Researcher: The nanobody covers a surface of the Sporomusa copper chaperone CopZ made up of its N-terminal loop, a strand, the start of a helix and the C-terminal residue.

The target sequence is: MGPRYMIDNSKINFTLTVEGMTCEHCKNTVESKIIALYGVDSAVADLATKTLKVDFDPNCITLRDIMAAISEEGYSADL

The starting binder sequence is: QVQLVETGGGLVQAGGSLRLSCATSGFTDGIYLMGWYRQAPGKERELVASIINYGRTKYADSVKGRFTISRDNAKNTISLEMNSLKPDDTAVYYCNIGDLFNGELSNWGQGTQVTVSS

How do they meet?

Modeller: Numbering runs sequentially along each chain, without an antibody scheme. In the binder, CDR1 rests on hydrophobic target residues including Ile12 and Phe14, CDR2 reaches target Asn13, and CDR3 lies against target Leu63 and Arg64. All structures and outcomes here are computed, and none is confirmed by experiment.

Researcher: What happens with binder arginine 56 to lysine, asparagine 96 to aspartate and glycine 103 to proline?

Modeller: Arg56 hydrogen-bonds to the backbone of target Asn13, while Asn96 grazes target Tyr5 and Gly103 grazes target Arg4 and Thr62. Predicted binding is greatly reduced. No reliable pose emerges, so contacts cannot explain the loss, and the starting design stays.

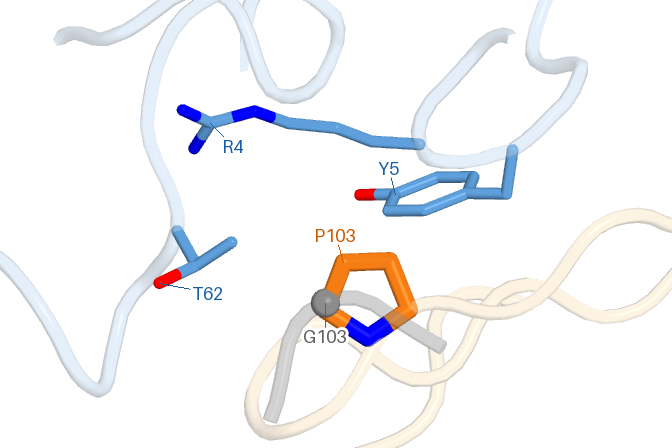
Glycine 103 to proline beside target Arg4, Tyr5 and Thr62, with the old residue gray, the new one orange and the target blue. Here and below, any dashes link polar atoms that lie close in one sampled model; the text goes by what most predictions agree on, which may be fewer bonds.

Researcher: And glycine 30 to serine, in CDR1?

Modeller: Gly30 has no consistent contact with the target. Predicted binding is improved, making this the best design so far. Serine has no consistent contact either, though binder Leu105 gains target Asn59. Serine may restrict a flexible loop, but the contacts offer no direct explanation.

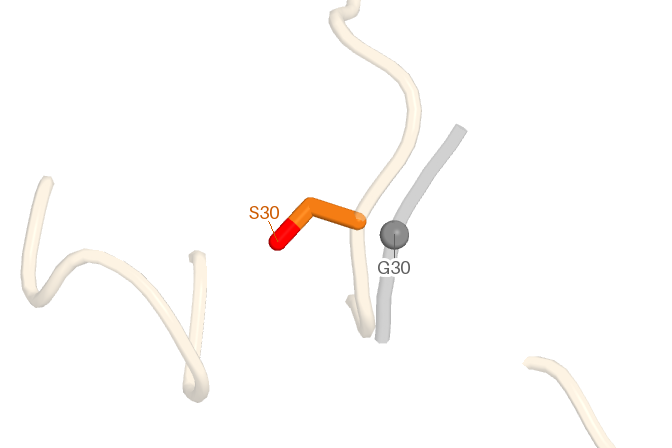
Glycine 30 to serine, with no target residue near enough to draw.

Researcher: Keeping Ser30, what about tyrosine 54 to glutamine, phenylalanine 101 to leucine and asparagine 102 to glycine?

Modeller: Tyr54, in CDR2, rests on target Phe14. In CDR3, Phe101 covers target Leu63, Arg64, Met67 and Leu79, and Asn102 hydrogen-bonds to that arginine. This variant has reduced predicted binding and is dropped. Gln54 retains its contact, but Leu101 loses target Met67 and a backbone bond to Thr62, and Gly102 lacks the Arg64 bond. That missing polar side chain may matter, though its effect is not isolated.

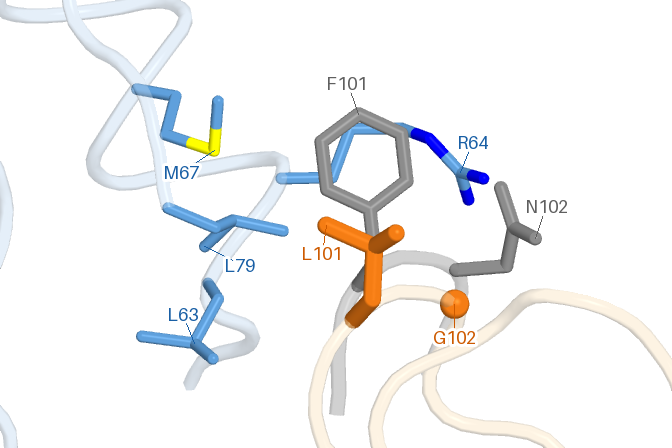
Phenylalanine 101 to leucine and asparagine 102 to glycine, with target Leu63, Arg64, Met67 and Leu79.

Researcher: How do leucine 33 to methionine, isoleucine 52 to leucine and arginine 56 to tyrosine fare?

Modeller: Leu33, in CDR1, sits against target Tyr5, Ile7 and Ile12. Ile52 brushes target Asn13 and Phe14, and Arg56 bonds to that asparagine's backbone and side chain. Together they reduce predicted binding and are discarded. Met33 keeps only target Ile12, and Tyr56 loses the hydrogen bonds. Either loss could contribute.

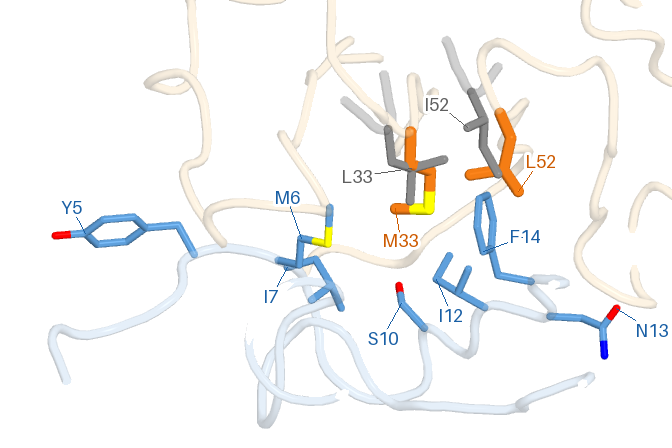
Leucine 33 to methionine and isoleucine 52 to leucine, with target Tyr5, Ile7, Ile12, Asn13 and Phe14.

Researcher: What does glycine 98 to arginine do in CDR3?

Modeller: Gly98 only skims target Tyr5. Predicted binding is about the same, so glycine stays. Arg98 reaches target Pro58 and hydrogen-bonds to Asn59, but the binder shifts, losing packing on target Ile7 and Arg4. The gains and losses may cancel.

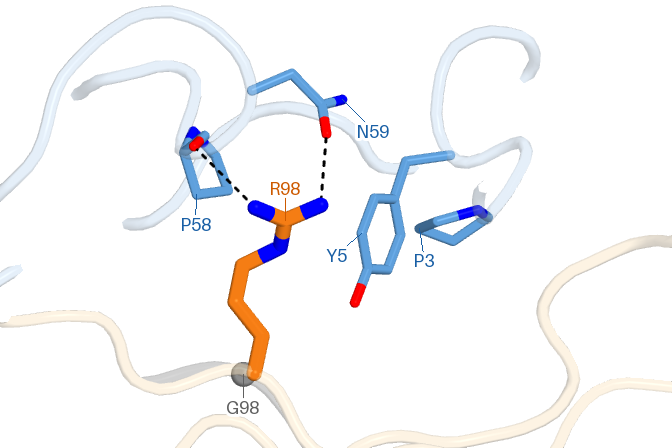
Glycine 98 to arginine, with target Pro3, Tyr5, Pro58 and Asn59.

Researcher: And tyrosine 54 to glutamine alone?

Modeller: The tyrosine lies against target Phe14. Predicted binding is essentially unchanged, and the mutation is not kept. Glutamine lies there too, suggesting that this contact does not need an aromatic ring.

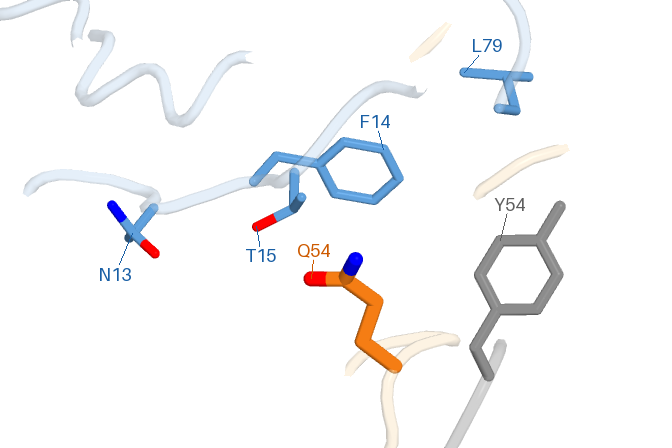
Tyrosine 54 to glutamine, with target Asn13, Phe14, Thr15 and Leu79.

Researcher: What about isoleucine 52 to threonine, arginine 56 to serine and leucine 105 to glycine?

Modeller: Ile52 and Arg56 face the target strand at Asn13, while Leu105 in CDR3 contacts target Arg4, Tyr5 and Asn59. Predicted binding is reduced, so none carries forward. Thr52 and Ser56 make no lasting contact, and Gly105 hardly reaches target Tyr5. The smaller residues probably give up both hydrogen bonding and packing.

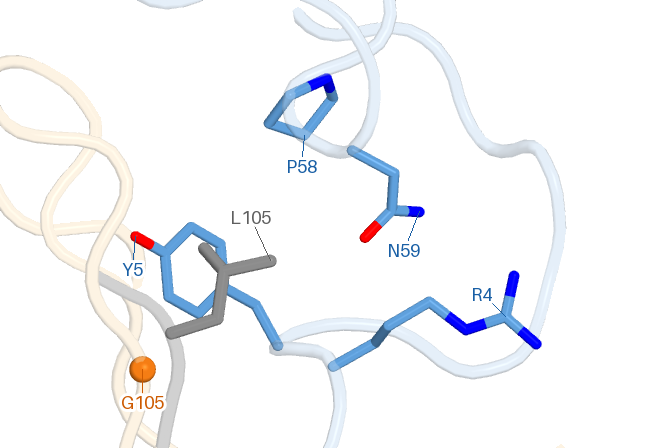
Leucine 105 to glycine, with target Arg4, Tyr5, Pro58 and Asn59.

Researcher: Suppose CDR3 takes asparagine 96 to valine, glycine 98 to tryptophan and serine 106 to tryptophan.

Modeller: Asn96 rests on target Tyr5, which Gly98 and Ser106 only graze. There is little change in predicted binding, and the variant is set aside. Trp98 spreads over target Ile7, Pro58 and Asn59, but Val96 and Trp106 find no steady partner, and binder Leu33 loses target Ile12. New packing seems merely to replace old.

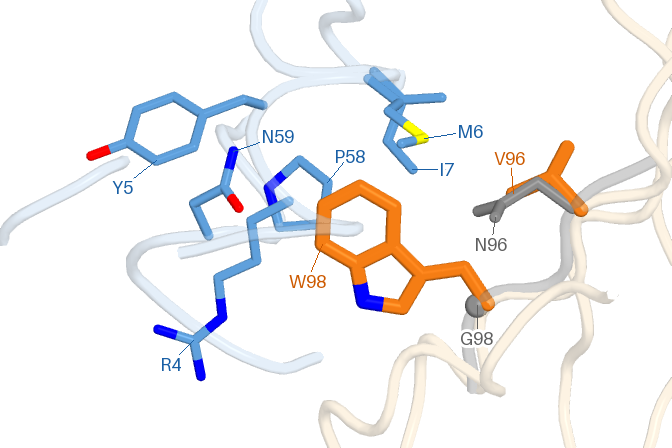
Glycine 98 to tryptophan and asparagine 96 to valine, with target Tyr5, Ile7, Pro58 and Asn59.

Researcher: What follows from leucine 100 to arginine?

Modeller: Leu100, in CDR3, nestles against target Pro58 and Leu63, with a hydrogen bond between its backbone and that of Leu63. Predicted binding is sharply reduced, so leucine stays. The variant has no dependable pose, but a long, charged side chain plausibly suits this nonpolar patch poorly.

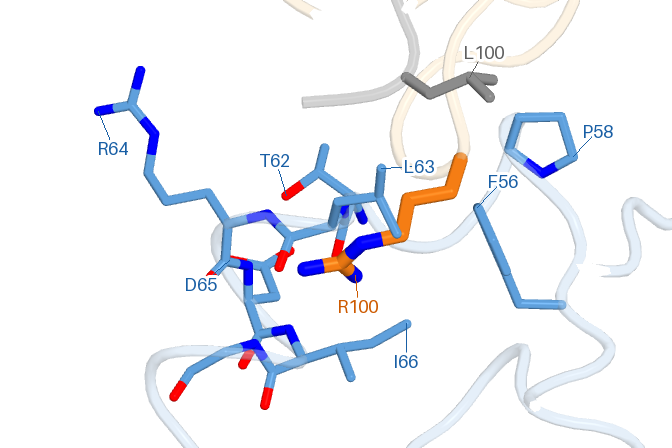
Leucine 100 to arginine, laid onto the earlier design's pose, with target Phe56, Pro58, Leu63 and Arg64.

Researcher: And leucine 105 to glutamate?

Modeller: Leu105 lies across target Arg4, Tyr5 and Asn59. The mutation leaves predicted binding roughly unchanged and is not adopted. Glutamate still contacts target Tyr5 and hydrogen-bonds to its backbone, which may compensate for the lost packing.

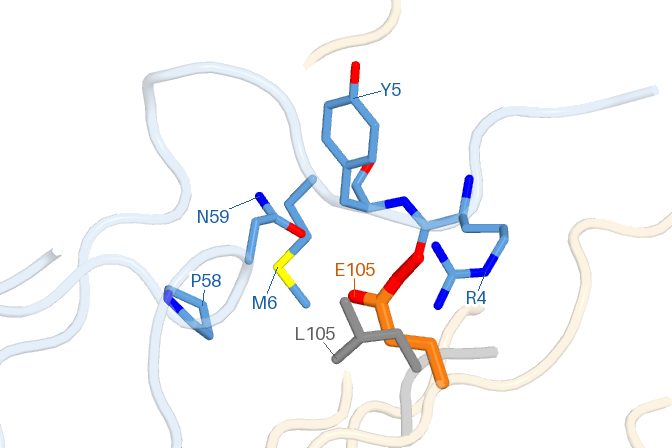
Leucine 105 to glutamate, with target Arg4, Tyr5 and Asn59.

Researcher: What if isoleucine 52 to threonine and arginine 56 to serine come with serine 106 to tyrosine?

Modeller: Ile52 brushes the target strand, Arg56 bonds to its Asn13, and Ser106 lightly touches target Arg4 and Tyr5. Reduced predicted binding rules this variant out. None of the new residues holds a contact. Both variants with Thr52 and Ser56 lose ground, which implicates that pair without separating its members.

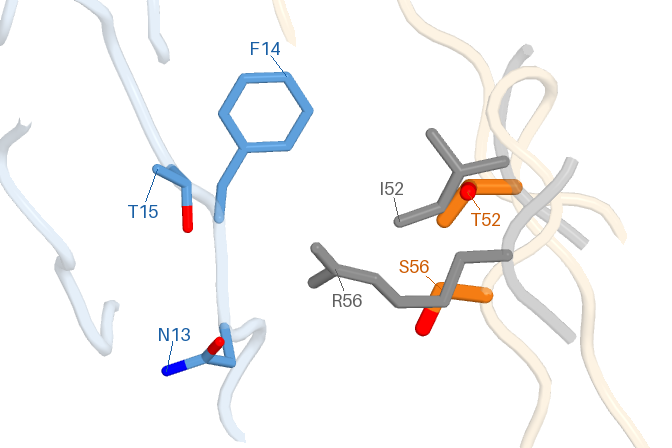
Arginine 56 to serine and isoleucine 52 to threonine, with target Asn13, Phe14 and Thr15.

Researcher: How about asparagine 107 to glutamate?

Modeller: Asn107, at the end of CDR3, just reaches target Arg4. Predicted binding stays about level, and asparagine remains. Glu107 settles against target Tyr5, but binder Arg56 loses a bond to target Asn13 and binder Leu105 leaves target Arg4, perhaps offsetting the gain.

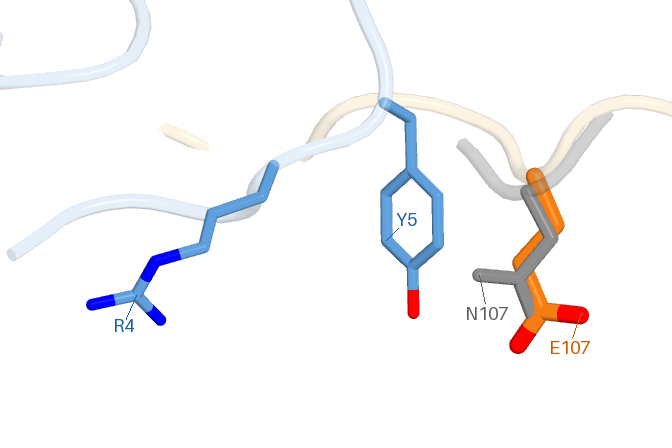
Asparagine 107 to glutamate, with target Arg4 and Tyr5.

Researcher: And glycine 103 to phenylalanine, leucine 105 to phenylalanine and serine 106 to glycine?

Modeller: Gly103 skims target Thr62, Leu105 contacts target Arg4, Tyr5 and Asn59, and Ser106 grazes the first two of those. The result is a large reduction in predicted binding, and the variant is dropped. No pose is trustworthy. Both variants replacing Gly103 fare this way, so CDR3 may need its flexibility, but each carries other mutations.

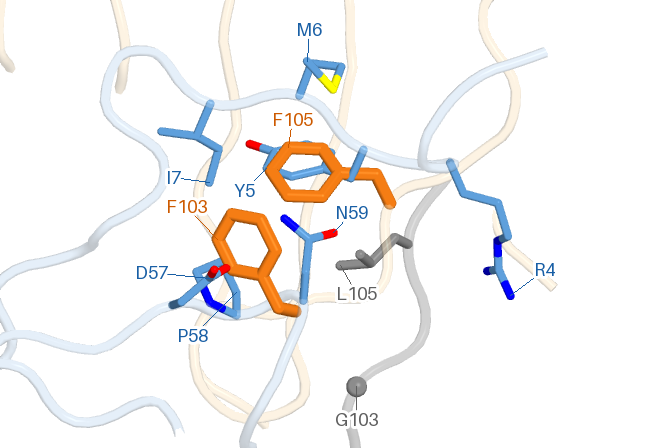
Leucine 105 to phenylalanine and glycine 103 to phenylalanine, laid onto the earlier design's pose, with target Arg4, Tyr5, Pro58 and Asn59.

Researcher: What about isoleucine 31 to valine, tyrosine 54 to glutamine and phenylalanine 101 to leucine?

Modeller: Ile31, in CDR1, touches target Phe14, Leu63 and Leu79. Tyr54 shares that phenylalanine, and Phe101 covers the target helix and Leu79. Predicted binding is improved, and all three enter the best design so far. Val31 keeps the same partners, Gln54 adds a hydrogen bond to the backbone of target Thr15, and Leu101 retains target Leu63 and Arg64. Smaller side chains may let the loops settle better. Gln54 alone makes little difference, and no single mutation can take the credit.

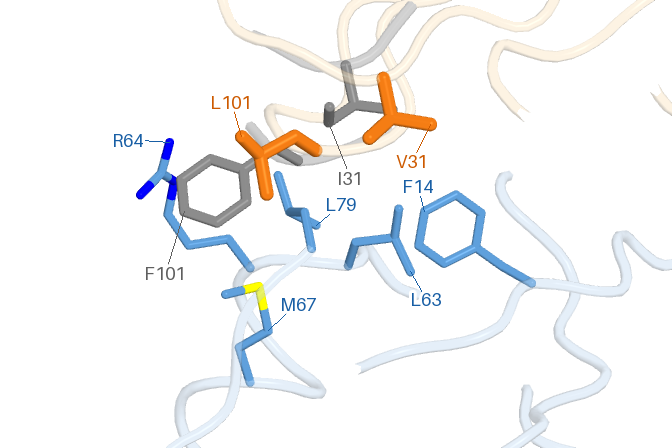
Phenylalanine 101 to leucine and isoleucine 31 to valine, with target Phe14, Leu63, Arg64, Met67 and Leu79.

Researcher: From there, what does valine 31 to alanine do?

Modeller: Val31 sits among target Phe14, Leu63 and Leu79. Alanine improves predicted binding and is kept. It gives up target Leu63, but binder Gln54 now packs against target Thr15, and binder Leu100 reaches target Phe14. Less bulk here probably lets the neighbours fit more closely.

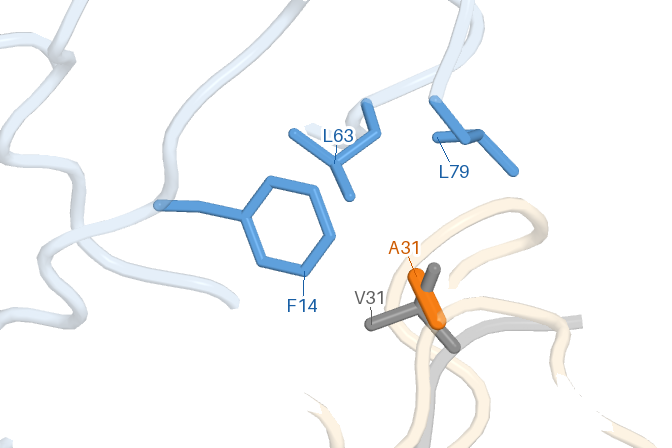
Valine 31 to alanine, with target Phe14, Leu63 and Leu79.

Researcher: And lysine 58 to asparagine, in CDR2?

Modeller: Binder Lys58 lies along target Ser10 and hydrogen-bonds to the backbone of target Lys11. Predicted binding is much the same, so lysine stays. The shorter asparagine only grazes Ser10, suggesting that those contacts contribute little.

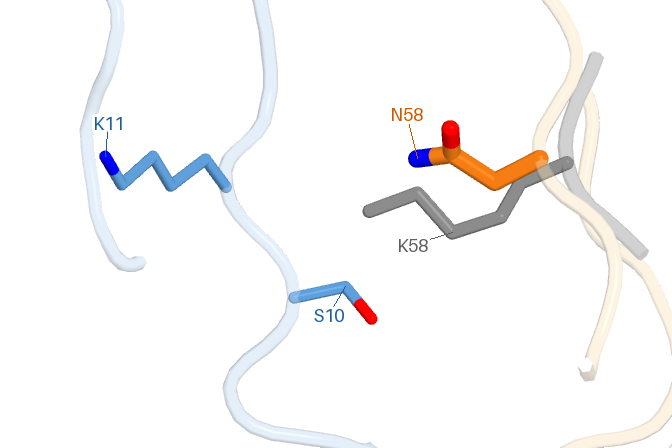
Lysine 58 to asparagine, with target Ser10 and Lys11.

Researcher: What happens with leucine 100 to lysine?

Modeller: Leu100 now contacts target Phe14 and Leu63 and keeps its backbone bond to the latter. Predicted binding is greatly reduced, and the mutation is rejected. No convincing pose results. As with arginine, the likely cost is burying a charge among hydrophobic residues.

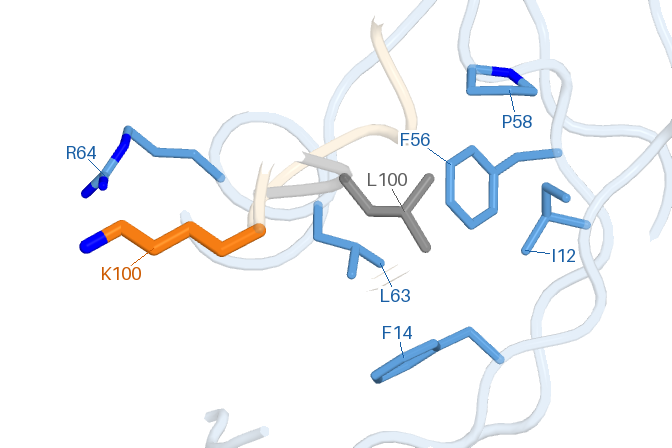
Leucine 100 to lysine, laid onto the earlier design's pose, with target Ile12, Phe14, Phe56, Pro58 and Leu63.

Researcher: Which design is best overall?

Modeller: The one carrying glycine 30 to serine, isoleucine 31 to alanine, tyrosine 54 to glutamine and phenylalanine 101 to leucine. Its predicted binding is greatly improved over the start, and its interface is modelled with confidence.

Its sequence is: QVQLVETGGGLVQAGGSLRLSCATSGFTDSAYLMGWYRQAPGKERELVASIINQGRTKYADSVKGRFTISRDNAKNTISLEMNSLKPDDTAVYYCNIGDLLNGELSNWGQGTQVTVSS

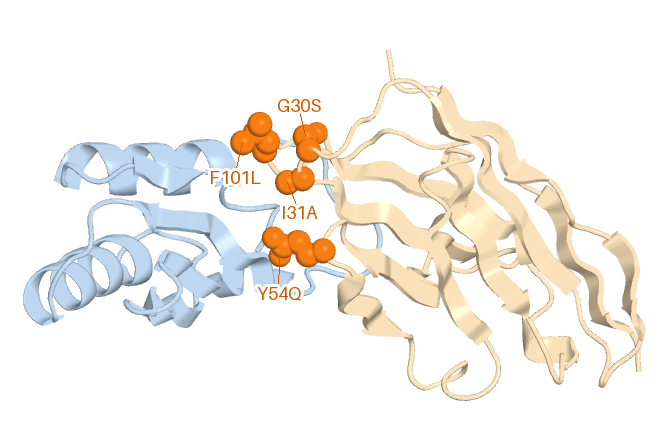
The whole final complex, with the target pale blue, the binder pale orange and the side chains that differ from the start as orange spheres.

Researcher: So what does this target want from a binder?

Modeller: The predictions favor a compact hydrophobic centre over target Phe14, Leu63 and Leu79. Binder Leu100 and Leu101 supply it, with backbone hydrogen bonds to the start of the target helix, and a small alanine at binder position 31 appears to leave them room. Around it they favor hydrogen bonds, from binder Arg56 to target Asn13, binder Gln54 to target Thr15 and binder Asn102 to target Arg64, although that evidence comes from combined mutations. Serine is preferred to glycine at binder position 30 despite making no steady contact.

Binder positions 58, 98, 105 and 107 each tolerate a substitution without predicted gain. The clearest thing to avoid is a positive charge at binder position 100. More tentatively, the predictions disfavor shortening binder Ile52 and Arg56 together, or replacing binder Gly103 with a rigid or bulky residue.